The site on this Uma2 family endonuclease, from an unclassified Microcoleus, posed a problem of mixed chemistry. Formed largely by loops, it set leucine, alanine, proline and valine among several glutamines, an arginine and an aspartate, so a binder had to cover nonpolar surface without stranding the polar groups beside it. All structures and binding effects described here were predicted by computer, not measured in a laboratory.

Target sequence: MPYSANLKFRCVRPDSTVDFDRDVKVPNYARSGIQEVWLWDLEENCLEVYRQPTINGYTSIQKFERGQQISPLAFPDFVVSIDLILG

Starting nanobody (VHH): QVQLVESGGGLVQAGGTLKLSCAASGSLSSNYTLAWYRQAPGKQRELVASITSDDNTYYADSVKGRFTISKDNAENTLYLRMNSLKPEDTAVYYCKATDISSYTTEHYWGQGTQVTVSS

Folding the sequences together gives this model.
């Protein structure tokens, strides 16, 4: 299994007054060239997928919900159901 | 049913350029990934680059900055432009489509095209 330098997994807690993952960590991942970030939004019950890193952040941000499927960019044959991710 | 046919392989000297094409027949869904894989003799097949239906791209570290993946939706064709080729890029290159629907995932492979990079 390759290192997660090309894919990061994070959870966002619903009661935070500062969204540290969205406002600090994700922009830092983009500046570092991390190609893809998956963020579990526990409040909205969705998966946020960040792609296309630049020095100014990610230019592709998509939300996935129950009933949808996705594969990581680095593992296109590994298809994951959003239902399984959200539990 | 989707069929994939690669072309554009050949013999090239180190430092050279090749452009691979993969023509797709048939229809893909609105949610798919197209990819180039390669397999050198005695090695496992490895992902080189991928592009999603939404044009998000990925490159293996070994090819970043040298290779460019692209697609032409009107021509149903996937491309790989390979610049600054090295002997370690020698391999059979395969086109792959992964077509994702709500209920099924379909996998389609091309037959491969040989790329040989001489020193």
């Amino acid at each position: 299994m390759p290192y997660s330098a090309n894919l990061k997994f994070r959870c966002v807690r619903p009661d935070s007054t500062v969204d540290f993952d969205r406002d600090v960590k994700v922009p830092n991942y983009a500046r570092s060239g991390i190609q893809e970030v998956w963020l579990w939004d526990l409040e909205e019950n969705c998966l946020e997928v960040y792609r296309q890193p630049t020095i100014n952040g990610y230019t592709s941000i998509q939300k996935f919900e129950r009933g949808q499927q996705i594969s990581p960019l680095a593992f296109p044959d590994f298809v994951v159901s959003i239902d399984l991710i959200l539990g | 049913q989707v069929q994939l046919v690669e072309s554009g392989g050949g013999l090239v000297q180190a430092g050279g350029t090749l452009k691979l094409s993969c023509a797709a027949s048939g229809s893909l869904s609105s949610n798919y990934t197209l990819a180039w894989y390669r397999q050198a003799p005695g090695k496992q097949r490895e992902l080189v680059a991928s592009i999603t239906s939404d044009d998000n791209t990925y490159y293996a570290d070994s090819v970043k900055g040298r290779f460019t993946i692209s697609k032409d939706n009107a021509e149903n064709t996937l491309y790989l432009r390979m610049n600054s080729l090295k002997p370690e890029d020698t391999a059979v290159y395969y086109c792959k489509a992964t077509d994702i629907s709500s209920y099924t995932t379909e996998h389609y492979w091309g037959q491969g095209t040989q790329v040989t990079v001489s020193s």

Residues were numbered sequentially along each chain, not by an antibody scheme. Initially, the binder's CDR2 lay against target Arg51, Gln52, Ser60, Gln62 and Leu73, while CDR3 reached target Gln69, Asp77 and Val79. Binder Thr33 and Leu47 rested on target Pro76. Each trial made substitutions in the best binder so far, the working design, and was compared with it.

Trial 1 assessed N31R/T33F/S101I, whose predicted binding was weaker than that of the starting design. Binder Thr33 in CDR1 had rested on target Pro76, while Asn31 and Ser101 only grazed target Gln69. The variant could not be placed reliably. Three larger side chains may have crowded the interface, but none could be blamed individually.

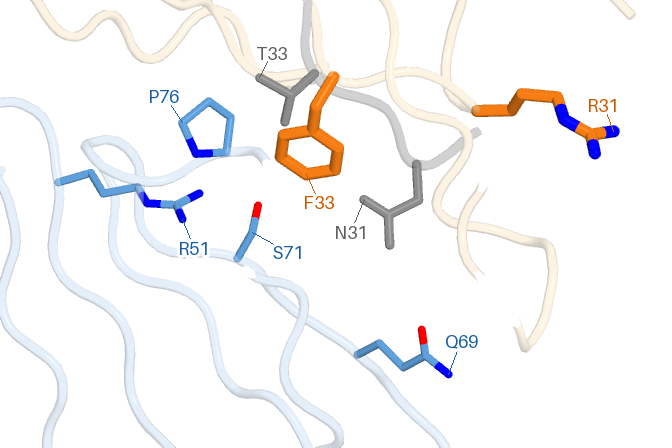
T33F and N31R overlaid on the earlier pose near target Arg51, Gln69, Ser71 and Pro76, with old side chains in gray, new ones in orange and target residues in blue. Here and below, any dashes link polar atoms that lie close in one sampled model; a bond that most other predictions lack is treated as absent in the text.

In trial 2, I100T/S102T appeared to leave the modelled binder worse at binding. In CDR3, Ile100 had lain against target Gln69 and Val79, whereas Thr52 in CDR2 and Ser102 made only glancing contact. The trial also included T52L, so the loss belonged to all three substitutions.

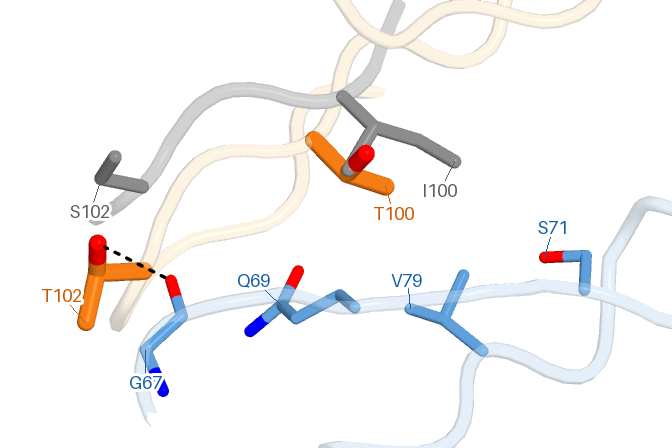
I100T and S102T near target Gly67, Gln69, Ser71 and Val79.

Under S50M, in trial 3, interaction with the target was predicted to be disfavoured. Binder Ser50 in CDR2 had hydrogen-bonded to the backbone of target Leu73, and the variant's position was uncertain. Methionine lacks the hydroxyl and is much longer, so lost bonding or crowding could have been responsible.

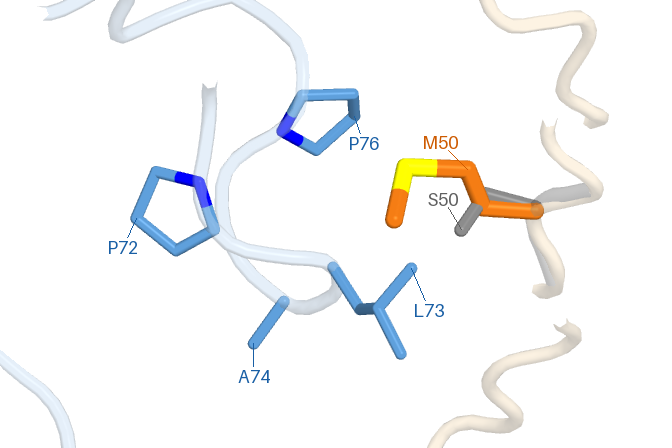
S50M overlaid on the earlier pose beside target Pro72, Leu73, Ala74 and Pro76.

The modelled complex in trial 4 suggested that T98V tightened binding. Thr98 in CDR3 had hydrogen-bonded to target Asp77; valine, similar in shape but nonpolar, packed against target Pro76 instead. Binder Thr105 also gained a hydrogen bond to target Gln69. The threonine hydroxyl was perhaps dispensable because binder Tyr37 and Lys96 already engaged that aspartate. T98V entered the working design.

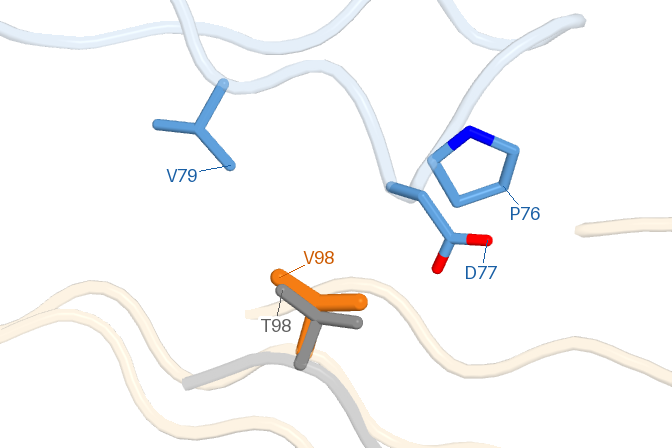
T98V beside target Pro76, Asp77 and Val79.

Trial 5 evaluated N31S/I100V/H107D, which greatly hurt predicted binding. Binder Asn31 had skimmed target Gln69, Ile100 had covered target Gln69 and Val79, and His107 had lain against target Asp77. No dependable complex emerged. An aspartate facing another aspartate could have caused repulsion, and valine offered less reach than isoleucine, but these effects were not separated.

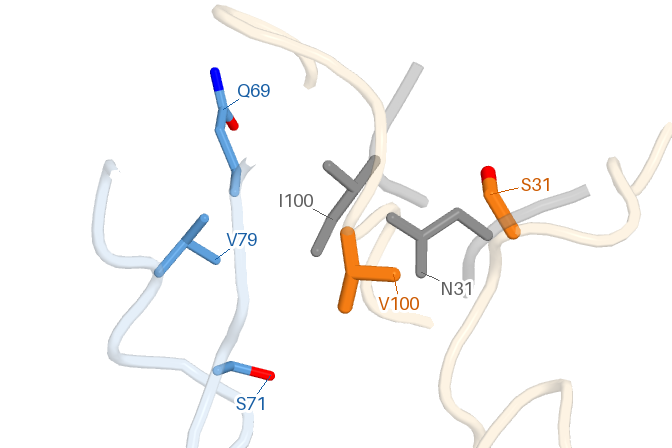
I100V and N31S overlaid on the earlier pose near target Gln69, Ser71 and Val79.

Put simply, N56K/Y58L/V98S in trial 6 was expected to make the binder stick far less tightly. In CDR2, Asn56 had met target Arg51, Gln52 and Ser60, and Tyr58 had spanned target Asn6, Gln35, Leu73 and Ala74. The model found no convincing placement. Possible causes included a lysine near the positively charged arginine, the missing aromatic ring and the loss of binder Val98 from target Pro76.

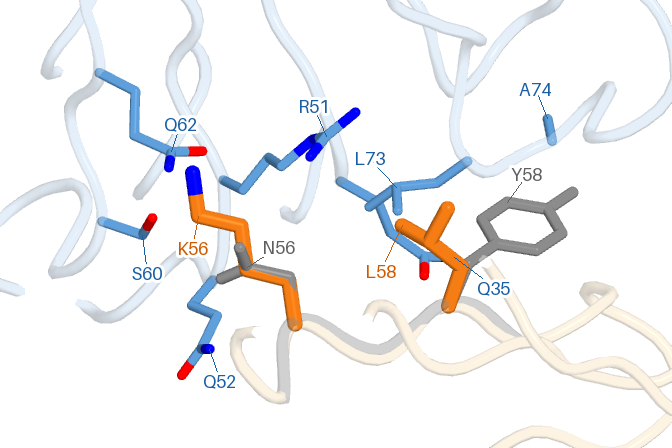
Y58L and N56K overlaid on the earlier pose near target Gln35, Arg51, Gln52, Ser60, Gln62, Leu73 and Ala74.

Trial 7 examined D54N, whose predicted binding was on par with that of the working design. Aspartate and asparagine at this CDR2 position both hydrogen-bonded to target Gln62, suggesting that the neutral glutamine needed a polar partner but no charge. The substitution was not retained at this stage.

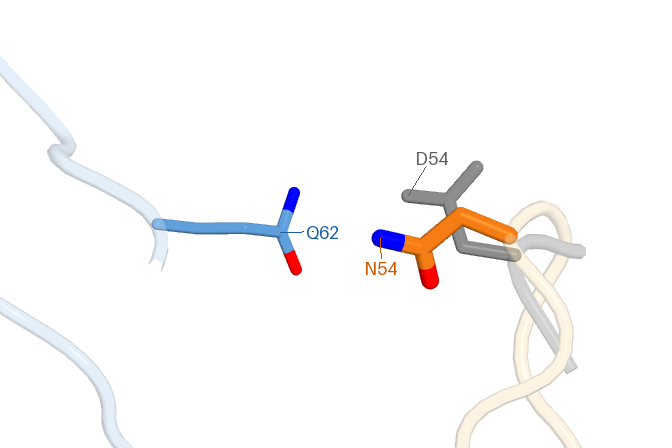
D54N beside target Gln62.

In trial 8, T105E appeared to leave the modelled binder much worse at binding. Thr105 in CDR3 had both hydrogen-bonded to target Gln69 and packed against target Val79, a dual role suited to its hydroxyl and methyl groups. The variant had no trustworthy pose. Glutamate may have been too long, or its charge unwelcome near that valine and target Asp77.

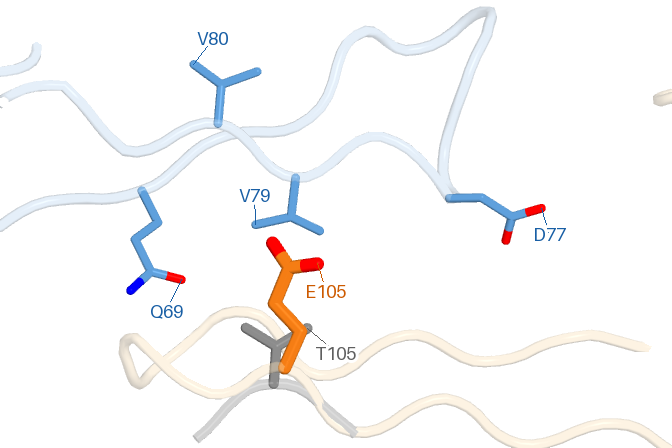
T105E overlaid on the earlier pose near target Gln69, Asp77, Val79 and Val80.

Under I100M, in trial 9, the computed interaction was favoured. Methionine kept the isoleucine's contacts with target Gln69 and Val79 and also reached target Ile70, plausibly because its chain is longer and more flexible. Binder Asn31 and the backbone of Ser101 gained hydrogen bonds to target Gln69, and Asp54 settled against target Gln62. Binder Tyr58 lost its packing against target Asn6, and Tyr59 its backbone bond to target Gln35. I100M was carried forward.

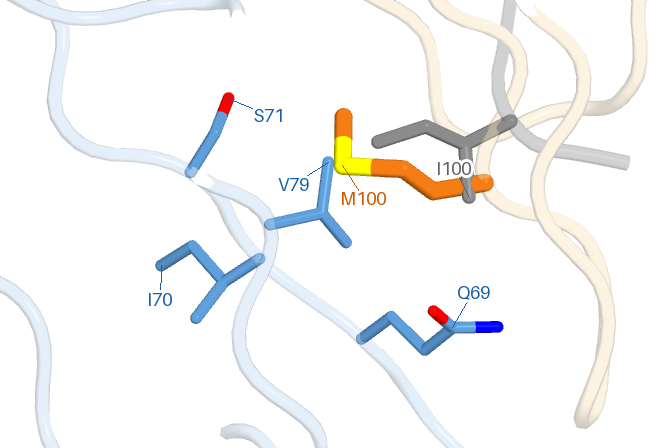
I100M among target Gln69, Ile70, Ser71 and Val79.

The model in trial 10 suggested that T104N did not appreciably change binding. Thr104 in CDR3 had bonded to target Gln69 through its backbone, whereas asparagine made no persistent contact. Binder Asn56 meanwhile gained packing against target Gln52. The backbone bond seemed expendable here, and the working design was unchanged.

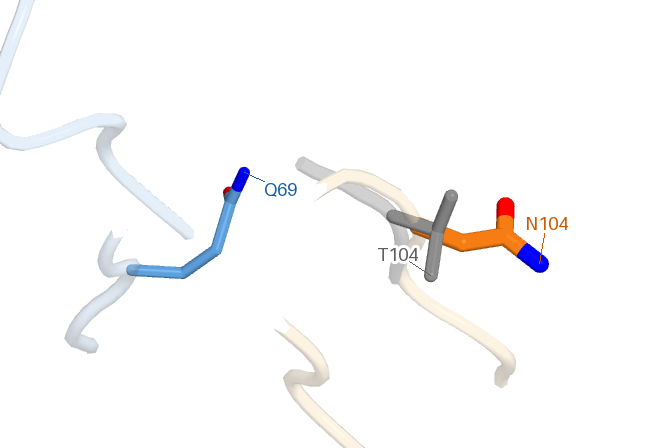
T104N near target Gln69.

Trial 11 evaluated S50T/D54N/Y103T, which helped predicted binding. Binder Thr50 preserved the hydrogen bond to the backbone of target Leu73 and added packing against that residue, as its extra methyl group would allow. Asn54 kept the bond to target Gln62 but not the packing. In CDR3, Thr103 gave up the tyrosine's backbone bond and packing with target Gly67. Elsewhere, binder Asn56 and Tyr58 picked up contacts with target Gln52 and Asn6, respectively, while Val98 left target Pro76. S50T was a plausible contributor but was not isolated, and all three substitutions were kept.

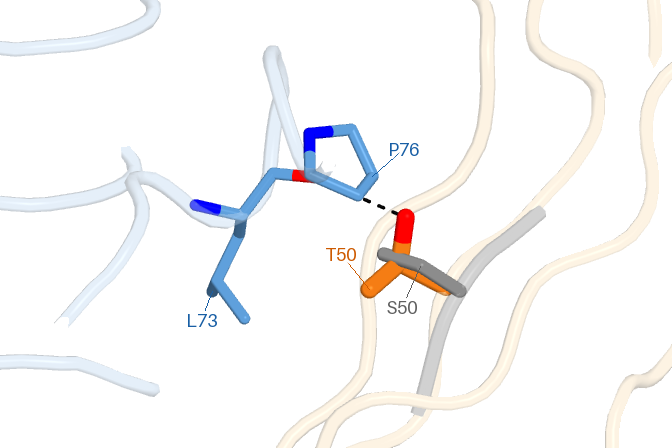
S50T beside target Leu73 and Pro76.

In trial 12, T104Y was expected to make the binder stick about as tightly as before. Tyrosine retained the threonine's backbone hydrogen bond to target Gln69, and its ring added no contact, suggesting that this side chain mattered little. The working design stayed as it was.

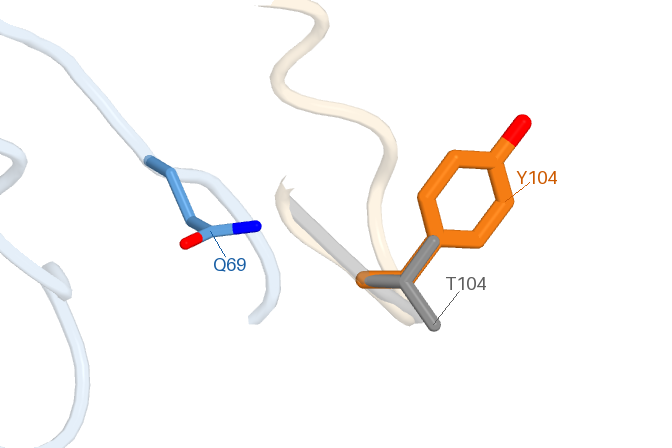
T104Y near target Gln69.

Trial 13 assessed N31L, whose predicted binding was far weaker than that of the working design. Asn31 in CDR1 had hydrogen-bonded to the backbone of target Gln69, which a leucine side chain cannot do. Leucine instead lay against target Arg51, Gln52 and Leu73, on another part of the site, implying a shifted pose. Binder Lys96 and Met100 lost their packing against target Asp77 and Gln69, respectively. The asparagine may therefore have helped to orient the binder.

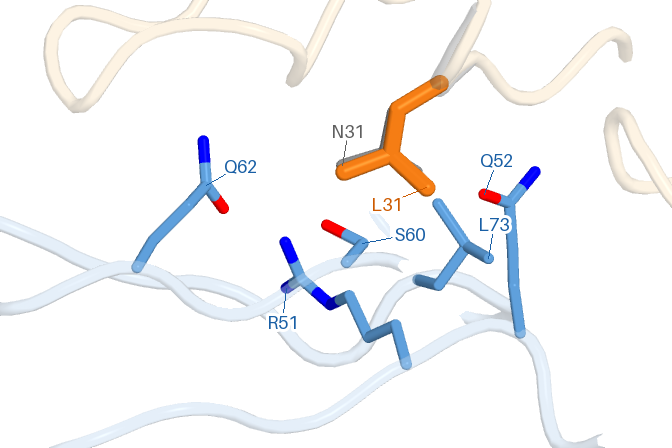
N31L, with the old binder overlaid on the new pose, near target Arg51, Gln52, Ser60, Gln62 and Leu73.

In trial 14, N56D/Y58F/T104Y appeared to leave the modelled binder better at binding. Binder Asp56 maintained the asparagine's contacts with target Arg51, Gln52 and Ser60 and added a salt bridge to the arginine. Phe58 lost the tyrosine's hydrogen bond to target Asn6 but covered the same surface, and Tyr104 kept the backbone bond to target Gln69. Binder Asn54 gained a bond to target Ser60 and packing against target Gln62. Because T104Y alone had been neutral, the CDR2 pair probably supplied the gain, perhaps through charge complementarity. All three were adopted.

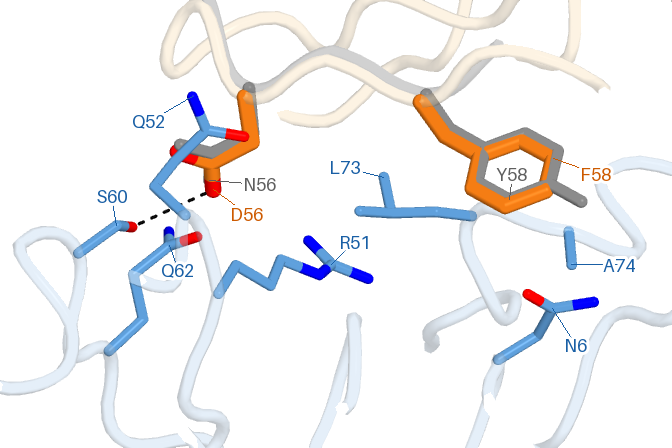
N56D and Y58F among target Asn6, Arg51, Gln52, Ser60, Gln62, Leu73 and Ala74.

Under D56G/F58L/Y104I, in trial 15, interaction was predicted to be strongly disfavoured. Binder Gly56 lost the salt bridge to target Arg51 and the bond to target Ser60. Leu58 still touched target Leu73 and Ala74 but no longer reached Asn6 or Gln35. Ile104 lost the backbone bond to target Gln69, as did binder Thr57 its bond to target Gln52. Since position 104 had tolerated other changes, the depleted CDR2 was the likelier cause, and the variant was discarded.

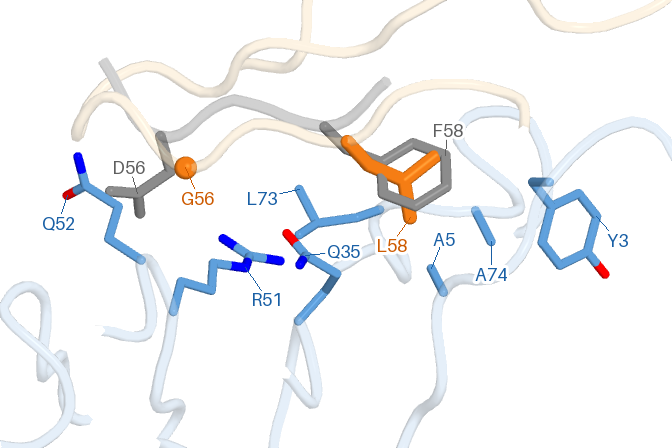
F58L and D56G near target Tyr3, Ala5, Gln35, Arg51, Gln52, Leu73 and Ala74.

The modelled complex in trial 16 suggested that N31S/S102Y/T105V loosened binding substantially. Binder Ser31 lost the asparagine's bond to the backbone of target Gln69. Val105 packed against target Gln69 and Val79 but could not hydrogen-bond as threonine had, and Tyr102, like the serine before it, only brushed the target. Binder Ser101 and Tyr104 also lost their backbone bonds to that glutamine, and Asn54 its packing against target Gln62. Collapse of the network around the target's Gln69 plausibly explained the result, though no single substitution could be held responsible.

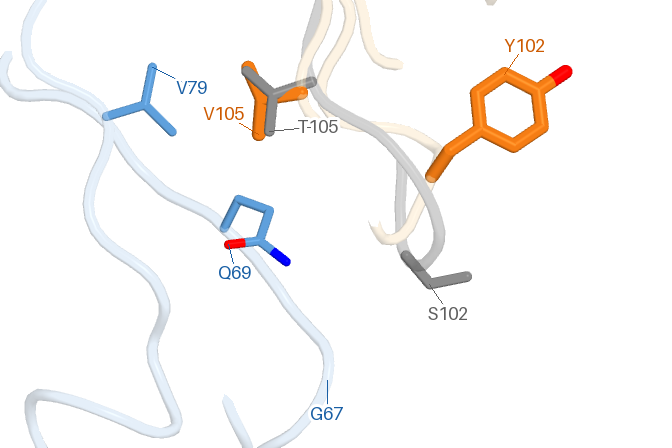
T105V and S102Y near target Gly67, Gln69 and Val79.

Trial 17 evaluated T52S, which neither helped nor hurt predicted binding. Both residues at this CDR2 position merely grazed target Arg51 and Leu73, so the methyl group seemed unimportant. Binder Asn54 and Lys96 lost packing against target Gln62 and Asp77, respectively, without evident cost. Thr52 was retained.

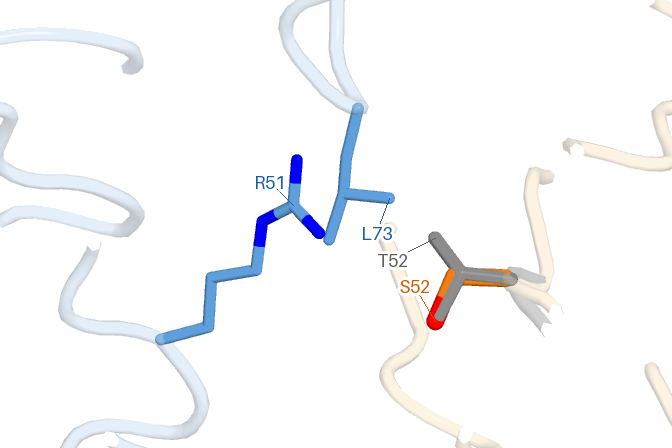
T52S near target Arg51 and Leu73.

In trial 18, A35P was expected to leave the binder sticking much as before. Proline at this CDR1 position packed against target Pro76, which alanine had scarcely reached. However, binder Tyr37 lost its packing there, and Lys96 its packing against target Asp77, possibly cancelling the gain. The substitution was not kept.

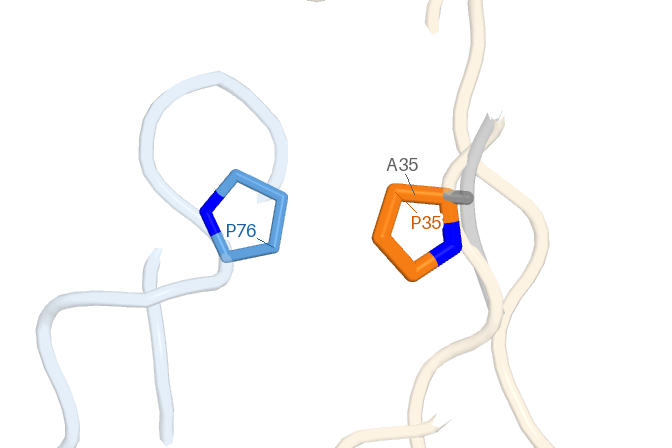
A35P beside target Pro76.

The best design overall was that of trial 14, carrying S50T/D54N/N56D/Y58F/T98V/I100M/Y103T/T104Y. Its predicted binding was far better than that of the starting nanobody, and its interface was modelled with confidence.

Final sequence: QVQLVESGGGLVQAGGTLKLSCAASGSLSSNYTLAWYRQAPGKQRELVATITSNDDTFYADSVKGRFTISKDNAENTLYLRMNSLKPEDTAVYYCKAVDMSSTYTEHYWGQGTQVTVSS

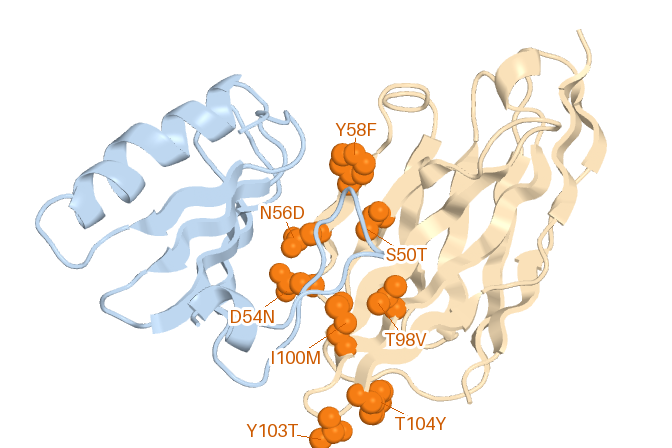
The whole final complex, with the target in pale blue, the binder in pale orange and side chains that differ from the start as orange spheres.

The predictions favoured a binder that surrounded target Gln69 with hydrogen bonds, from Asn31, Thr105 and the CDR3 backbone, while Met100 covered the adjacent target Ile70 and Val79. In CDR2, they favoured a small hydroxyl-bearing residue at position 50 for the backbone of target Leu73, a polar residue at 54 for target Gln62, an aspartate at 56 facing target Arg51 and an aromatic ring at 58, although the last two preferences rested on combined substitutions. Binder Thr33, Tyr37 and Leu47 covered target Pro76, Tyr37, Lys96 and His107 engaged target Asp77, and valine was preferred to threonine at 98. Binder positions 35, 52 and 104 tolerated some variation.

The clearest substitutions to avoid were leucine at 31, methionine at 50 and glutamate at 105. Combined trials also cautioned against lysine or glycine at 56, leucine at 58, smaller residues at 100 and aspartate at 107. Overall, the predictions favoured added nonpolar contact where it left the key hydrogen bonds to target Gln69 and Leu73 intact.